# Study guide: meeting a leucine-rich patch with a small binder

The target is a methylated-DNA–[protein]-cysteine S-methyltransferase from Bdellovibrionales, possibly one domain of it. Enzymes of this family repair DNA by moving alkyl groups from damaged bases onto one of their own cysteines.

Target sequence: MTNLEFKIYKVPSEFGEWLAAFEDDQLIFLGSYNAGKKLVEGDLTALIEKFYAVRIGSFQPAKWNQGNFWATQHQIKLQGTEFQMKVWLELLKIPAGKTVTYSELAKKLRKASAVRAVASAVGKNPISYWIPCHRVIGKGSNLLKYHWGPEVKEYLLMKEGAL

The site poses a mixed chemical problem. On the target, L78, L89, L92 and M85 offer nonpolar surface that gains from being covered. Around them sit polar or charged residues: Q26, Q73, Q79, K77, K93 and E82. One target strand, I76 to L78, also presents its backbone, and W130 adds a broad aromatic surface from a loop. A binder must cover the greasy part without placing the wrong charge or an unsatisfied polar group against it.

The binder is a 67-residue minibinder.

Starting binder sequence: QEYEVLHASDDKLFVRDRRGSYLFFLDPESLPDLAVFRRAAADPSDPEAQRAFQAALAEYLDRRARR

Backbone model:
């Protein structure tokens, strides 16, 4: 009975364009175009189809025109499994300018033997930037694991003073 | 609507209901009563703490909506 309307935008930044989606004025998705249109728009499509039970076709994101996207405190709505929510809540506790390793994050979650599952949940974070998956780094290869590519992760960490 | 508190801090409130989970960045110029939020997160089965939380959250969201 409820009509779902998604508002989908391309958002500029100092490091390329981002795809943002809103439902009921709540931000439900934020991902970078850095690794390609197919990846980021495919991920948004998958999120909507899985959690809102709506098939969407191709879409044309509108240009963001509502002020400074990055300075706005958007209301954020998250969808995911209970395990994913626990992982993302731990990400929210990592302050700007700090990082943790995937192993350290898994230990905090009392899942030290399941580091790969934790890393998978980190990579499926639907709201990049505000849920700071970029602050989790790999042992020995600090920046290689980031869903939108290591260049975006490096940019975000440098802006935050963590590098 | 009744929300379950998942986390509360100086600048963030993380809650859930039957529709999903929500992250609110708290307005530093119009902060809610953070002690009430933290109490509810620490003792989810205390009905007094939960009633106080629901009232404080509703008031905060109403203020924020009028901003």
């Amino acid at each position: 009975m409820t009509n779902l309307e998604f508002k989908i935008y391309k958002v500029p930044s100092e490091f390329g364009e981002w795809l943002a989606a809103f439902e009921d004025d709540q931000l439900i998705f934020l991902g970078s175009y850095n690794a390609g249109k197919k990846l980021v728009e495919g991920d948004l499509t998958a999120l909507i189809e899985k959690f809102y039970a709506v098939r969407i076709g191709s879409f044309q994101p509108a240009k963001w025109n509502q002020g400074n996207f990055w300075a706005t405190q958007h209301q954020i709505k998250l969808q995911g499994t209970e395990f994913q929510m626990k992982v993302w809540l731990e990400l929210l506790k990592i302050p700007a300018g700090k990082t943790v390793t995937y192993s350290e994050l898994a230990k905090k979650l009392r899942k030290a033997s399941a580091v790969r599952a934790v890393a998978s949940a980190v990579g499926k974070n639907p709201i990049s930037y505000w849920i700071p998956c970029h602050r989790v780094i790999g042992k020995g290869s600090n920046l290689l694991k980031y869903h939108w590519g290591p260049e975006v992760k490096e940019y975000l960490l440098m802006k935050e003073g963590a590098l | 609507q009744e929300y379950e508190v998942l986390h509360a801090s100086d600048d963030k409130l993380f809650v859930r209901d039957r529709r999903g989970s929500y992250l609110f960045f708290l307005d530093p110029e119009s902060l809610p009563d953070l002690a009430v939020f933290r109490r509810a997160a620490a003792d989810p089965s205390d009905p007094e703490a939960q009633r106080a939380f629901q009232a404080a959250l509703a008031e905060y969201l109403d203020r924020r909506a009028r901003r």

Its third strand runs beside the target strand: the backbones of S21 and L23 hydrogen-bond with those of the target's L78 and I76. The structures and the outcomes below all come from computation, not from experiment, so whether any of these designs really binds is unknown.

Each variant is compared with the parent sequence, meaning the best predicted design so far. A swap is carried forward only if it is predicted to improve on that parent. Try to answer each question before reading on.

## R19→K

I wonder if you could help me understand the effect of R19→K on how well the binder recognises the target.

Prediction: Recognition looks essentially the same. Binder residue R19 lies in a loop, where its backbone hydrogen-bonds to the target's Q79. K19 keeps that bond. The likely reason for the small effect is that the contact comes from the backbone, while the side chain stays positively charged either way. The parent sequence is unchanged.

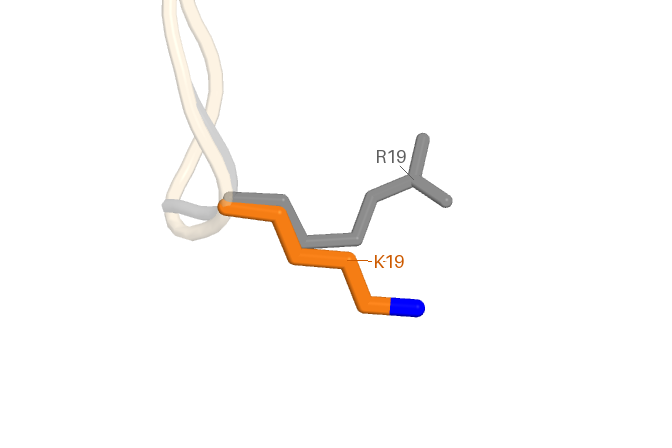
In the close-ups the old side chain is gray, the new one orange and the target's residues blue; in this one, of R19→K, no target residue is close enough to be drawn. Only one of the repeated predictions is pictured each time, with dashes for its possible hydrogen bonds; the description keeps to bonds found in a majority of the models.

## F14→N

In which direction does F14→N push binding?

Prediction: Downward, and by a large margin. F14, on the binder's second strand, rests its ring against the target's L78 and L89. With N14 the modelled complex has no reliable placement, so no replacement contacts can be read. A plausible reason is polarity: asparagine's amide is a poor partner for two leucines. The parent sequence keeps F14.

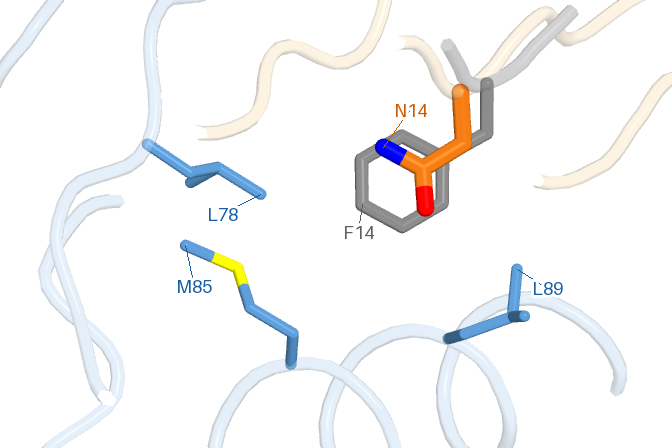
Close-up of F14→N, with the target's L78, M85 and L89 drawn.

## R64→M

Does binding survive R64→M intact?

Prediction: Yes, intact. R64 sits on the binder's second helix, and its side chain hydrogen-bonds to the backbone of the target's Q73. M64 cannot make that bond and shows no lasting contact with the target. Since the predicted binding hardly moves, this hydrogen bond probably contributes little here. The swap is not carried forward, and R64 stays.

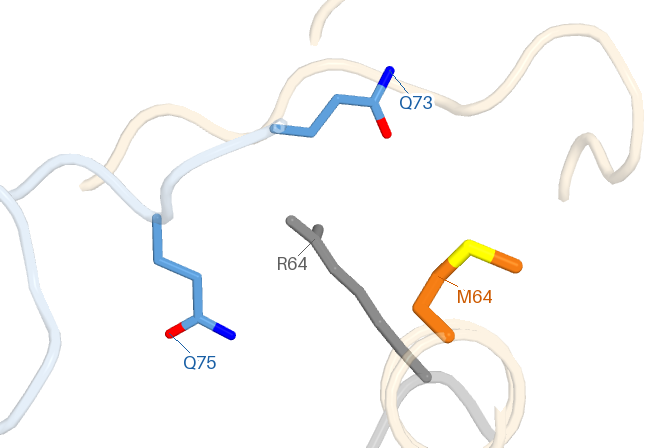
Close-up of R64→M, with the target's Q73 and Q75 drawn.

## F24→D with L26→I

Describe the binding consequence of the F24→D, L26→I variant.

Prediction: Decline, and a large one. F24, on the third strand, lies against the target's Q75, while L26, in the loop that follows, only grazes Q73. Neither new residue can be placed with confidence. The two swaps came together, so the loss cannot be assigned to either. The modest contacts they replace do not explain its size. The parent sequence keeps both F24 and L26.

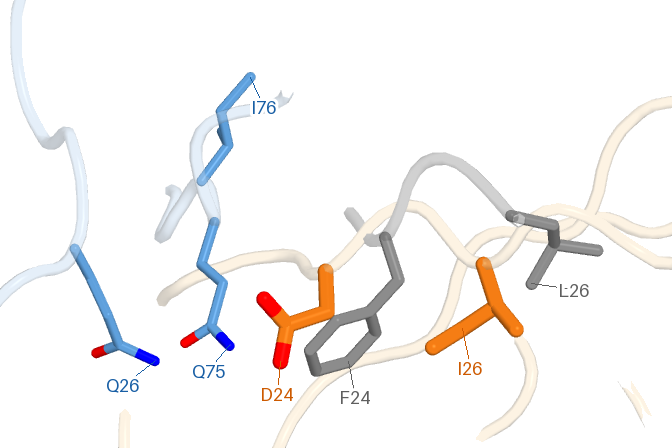
Close-up of F24→D with L26→I, laid onto the earlier design's pose, with the target's Q26, Q75 and I76 drawn.

## F24→K

Is the F24→K variant a stronger or weaker binder than the parent sequence?

Prediction: Weaker, by a wide margin. This variant changes position 24 alone, exchanging an aromatic ring for a long, positively charged chain. The ring's contact with the target's Q75 gives way to a pose too uncertain to interpret. The result shows that position 24 is sensitive in its own right, yet one contact with a glutamine seems too little to account for so large a predicted loss. F24 may matter in some way that the listed contacts do not capture. It stays.

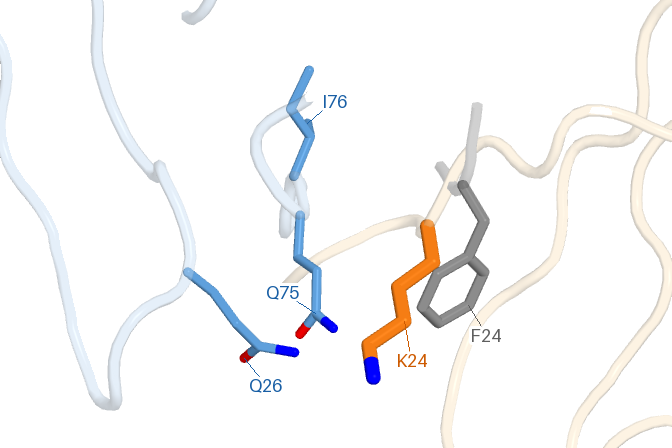
Close-up of F24→K, laid onto the earlier design's pose, with the target's Q26, Q75 and I76 drawn.

## D27→P

I wonder if you could help me understand the effect of D27→P on how well the binder recognises the target.

Prediction: Recognition stays about where it was. D27 is in the loop after the third strand, at the margin of the interface, with only a slight touch on the target's Q73. P27 makes a fuller contact with that same glutamine. The extra contact brings no clear predicted gain, perhaps because it covers a polar residue rather than the leucines. The parent sequence keeps D27.

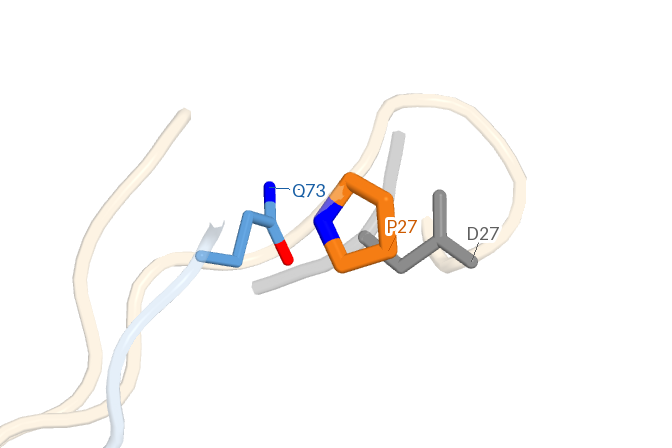
Close-up of D27→P, with the target's Q73 drawn.

## F14→V

In which direction does F14→V push binding?

Prediction: Upward. Where F14 touched both L78 and L89 on the target, the smaller V14 touches only L89. Elsewhere, the backbone of the binder's F25 gains a hydrogen bond to Q73, while H7 gives up its contact with L89. Valine is still nonpolar, which probably suits a leucine, but the contacts alone do not show why less side chain should do better. The swap is carried forward, and the parent sequence now has V14.

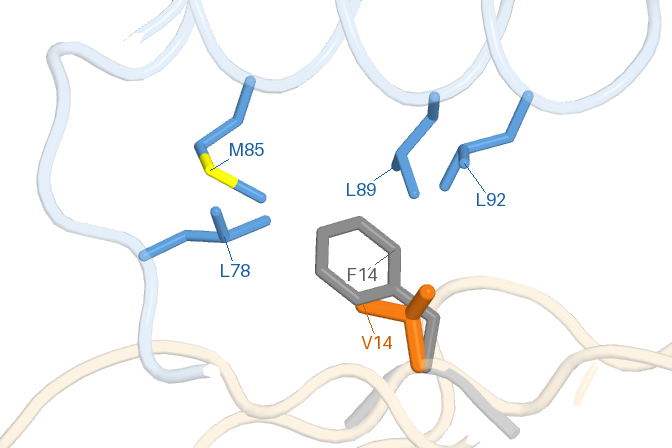
Close-up of F14→V, with the target's L78, M85, L89 and L92 drawn.

## Y22→K

Does binding survive Y22→K intact?

Prediction: No, it weakens greatly. Y22, on the third strand, lays its ring over the target's Q26 and K77. For K22 the model offers no dependable position. One likely cause is charge: the swap removes the ring and brings a second positive group towards K77. The parent sequence keeps Y22.

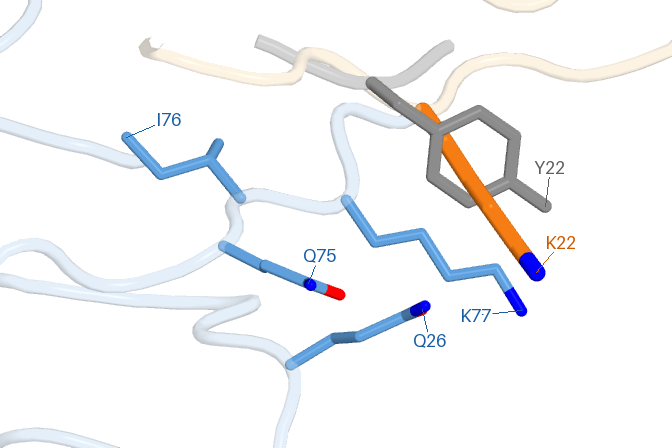
Close-up of Y22→K, with the target's Q26, Q75, I76 and K77 drawn.

## L23→I

Describe the binding consequence of the L23→I variant.

Prediction: None. L23 pairs its backbone with that of the target's I76 and sets its side chain against I76 and L92. I23 keeps all of this and also reaches L78 and I131. Against that, F25 loses its backbone hydrogen bond to Q73, and the binder's R19 no longer sits close to the like-charged K77. Leucine and isoleucine are equally nonpolar and alike in size, which probably explains the even result. The parent sequence keeps L23.

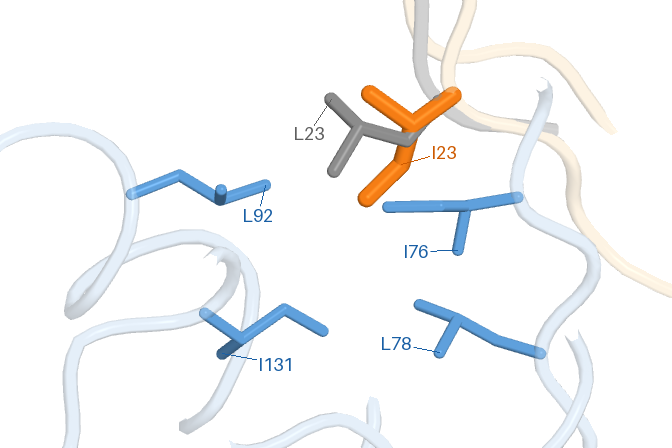
Close-up of L23→I, with the target's I76, L78, L92 and I131 drawn.

## S21→N

Is the S21→N variant a stronger or weaker binder than the parent sequence?

Prediction: Weaker, and far so. S21 pairs its backbone with that of the target's L78, and its small side chain rests on M85. Once N21 is in place, the predicted arrangement is no longer trustworthy. Asparagine has a backbone too, so the side chain is the likelier culprit: it is bulkier, and its amide would face a nonpolar methionine. S21 stays in the parent sequence.

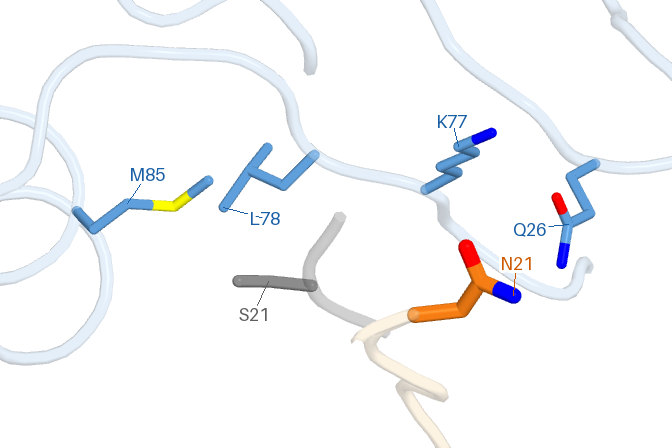
Close-up of S21→N, with the target's Q26, K77, L78 and M85 drawn.

## L6→M

I wonder if you could help me understand the effect of L6→M on how well the binder recognises the target.

Prediction: Recognition suffers badly. L6, on the binder's first strand, sits against the target's L89. The contacts of M6 cannot be read, because its modelled pose is unsure. Methionine is also nonpolar and similar in size, so neither the old contact nor simple chemistry explains such a large drop. The parent sequence keeps L6.

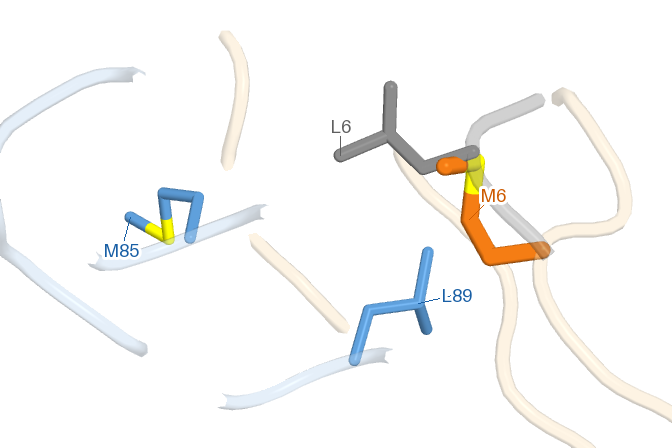
Close-up of L6→M, with the target's M85 and L89 drawn.

## K12→I

In which direction does K12→I push binding?

Prediction: Downward, steeply. K12, on the second strand, lies along the target's L92, a contact its carbon chain can make despite the charge at its end. Isoleucine might look like a natural partner for a leucine, but I12 is not placed reliably. The swap removes a positive charge and shortens the side chain, though the contacts do not show which of these matters. K12 is retained.

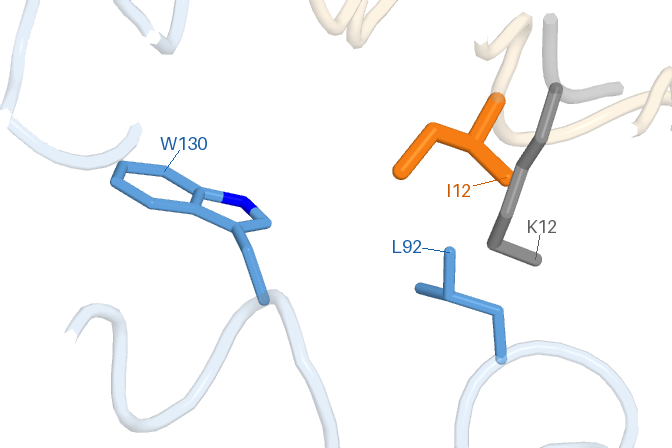
Close-up of K12→I, with the target's L92 and W130 drawn.

## F24→Y

Does binding survive F24→Y intact?

Prediction: No, it weakens by a large amount. This is a gentle change on paper, since the aromatic ring stays and only a hydroxyl is added. Even so, the contact between F24 and the target's Q75 is replaced by a doubtful pose. Keeping an aromatic ring is evidently not enough for the prediction, and the contact with Q75 does not say why. The parent sequence keeps F24.

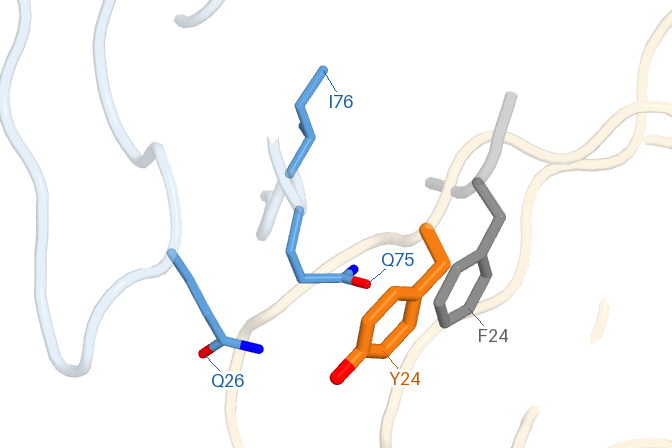
Close-up of F24→Y, laid onto the earlier design's pose, with the target's Q26, Q75 and I76 drawn.

## H7→W with F25→Y

Describe the binding consequence of the H7→W, F25→Y variant.

Prediction: Improvement. On the first strand, H7 touches the target's K93 in the current parent, and W7 covers both K93 and L92. On the third strand, F25 touches I76 and W130 and gives a backbone hydrogen bond to Q73. Y25 loses I76 and that bond, but stays on W130 and adds a side-chain hydrogen bond to its backbone. R19 also moves out of K77's vicinity. More aromatic surface at 7 and a hydroxyl at 25 may both help, but the swaps came together and cannot be credited separately. Both are carried forward, so the parent sequence now has W7, V14 and Y25.

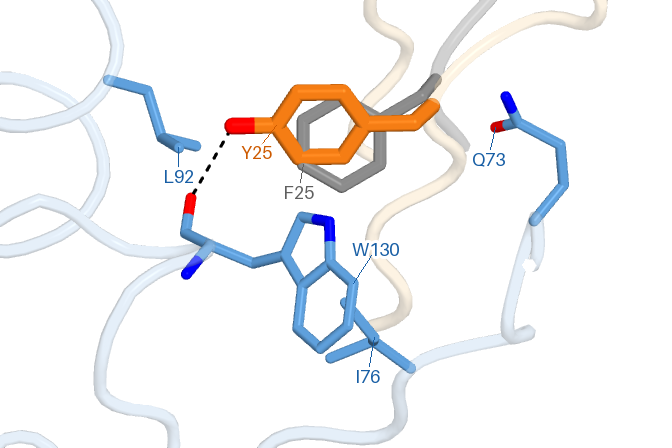
Close-up of F25→Y, with the target's Q73, I76, L92 and W130 drawn.

## W7→Y

Is the W7→Y variant a stronger or weaker binder than the parent sequence?

Prediction: Stronger. Y7 holds on to the target's K93 but gives up L92. Meanwhile L6 regains contact with L89, L23 reaches I131, and F24 lets go of Q75. Tyrosine is smaller than tryptophan while still aromatic, which may leave its neighbours more room. The swap is carried forward, and Y7 replaces W7 in the parent sequence.

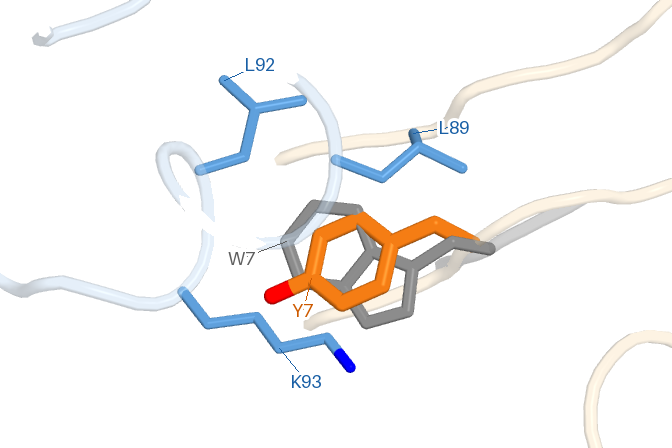
Close-up of W7→Y, with the target's L89, L92 and K93 drawn.

## F24→V

I wonder if you could help me understand the effect of F24→V on how well the binder recognises the target.

Prediction: Recognition suffers severely. In this parent F24 has no lasting contact with the target, whereas V24 pairs its backbone with I76 and touches I76, L78 and L92. That sounds like a gain, but the whole pose shifts. S21 loses its backbone pairing with L78, which Y22 takes up; R19 loses its bond to Q79, and L6 leaves L89. The new contacts evidently do not make up for the old arrangement, though they do not explain the size of the loss. The parent sequence keeps F24.

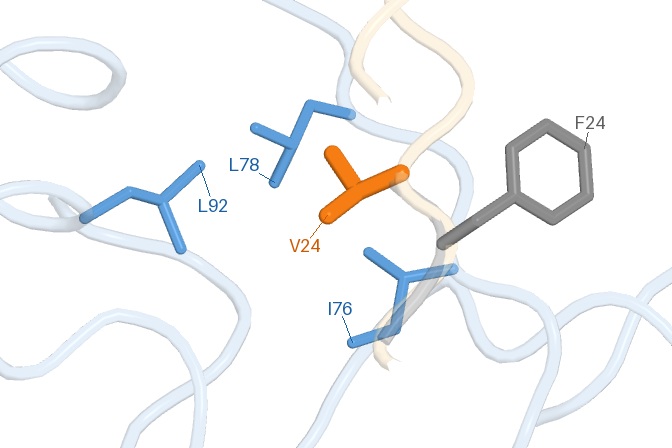
Close-up of F24→V, with the target's I76, L78 and L92 drawn.

## The resulting sequence

The best predicted design carries Y7, V14 and Y25, and its computed binding is far better than that of the starting sequence.

Final binder sequence: QEYEVLYASDDKLVVRDRRGSYLFYLDPESLPDLAVFRRAAADPSDPEAQRAFQAALAEYLDRRARR

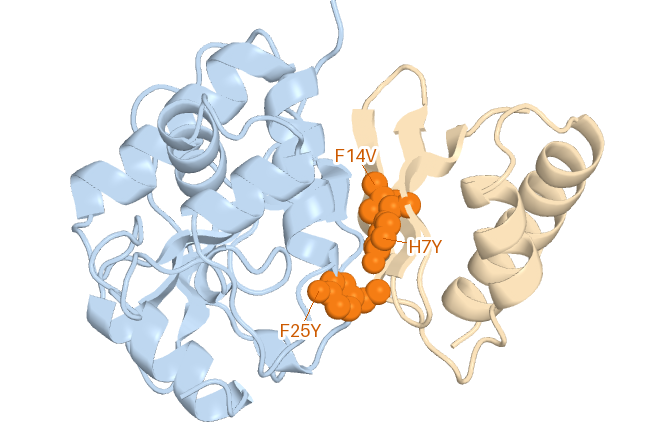
The whole final complex, with the target in pale blue, the binder in pale orange, and the side chains that differ from the start shown as orange spheres.

## What this target wants from a binder

The predictions favor a third strand that pairs with the target's backbone at I76 and L78. Within it, position 21 does best with a small serine beside M85, position 22 with tyrosine rather than lysine over Q26 and K77, and position 23 with a nonpolar side chain, where leucine and isoleucine do about equally well.

Facing L89, position 14 wants a nonpolar side chain. Valine is favored over phenylalanine, and asparagine is strongly disfavored. Position 6 prefers leucine to methionine, and position 12 prefers lysine to isoleucine against L92, although the contacts explain neither preference. At position 7, tyrosine is favored over tryptophan beside K93. Tyrosine at position 25 looks suited to W130, but it arrived together with a change at position 7, so its own share is unknown.

Position 24 is best left as phenylalanine: lysine, tyrosine and valine each bring a large predicted loss, as does aspartate in a paired change. Positions 19, 27 and 64 tolerate the single swaps tried there.

The predictions warn against polar side chains facing the leucines and added positive charge near K77. They also warn against judging a variant by its list of contacts, since V24 gains several and still fares far worse.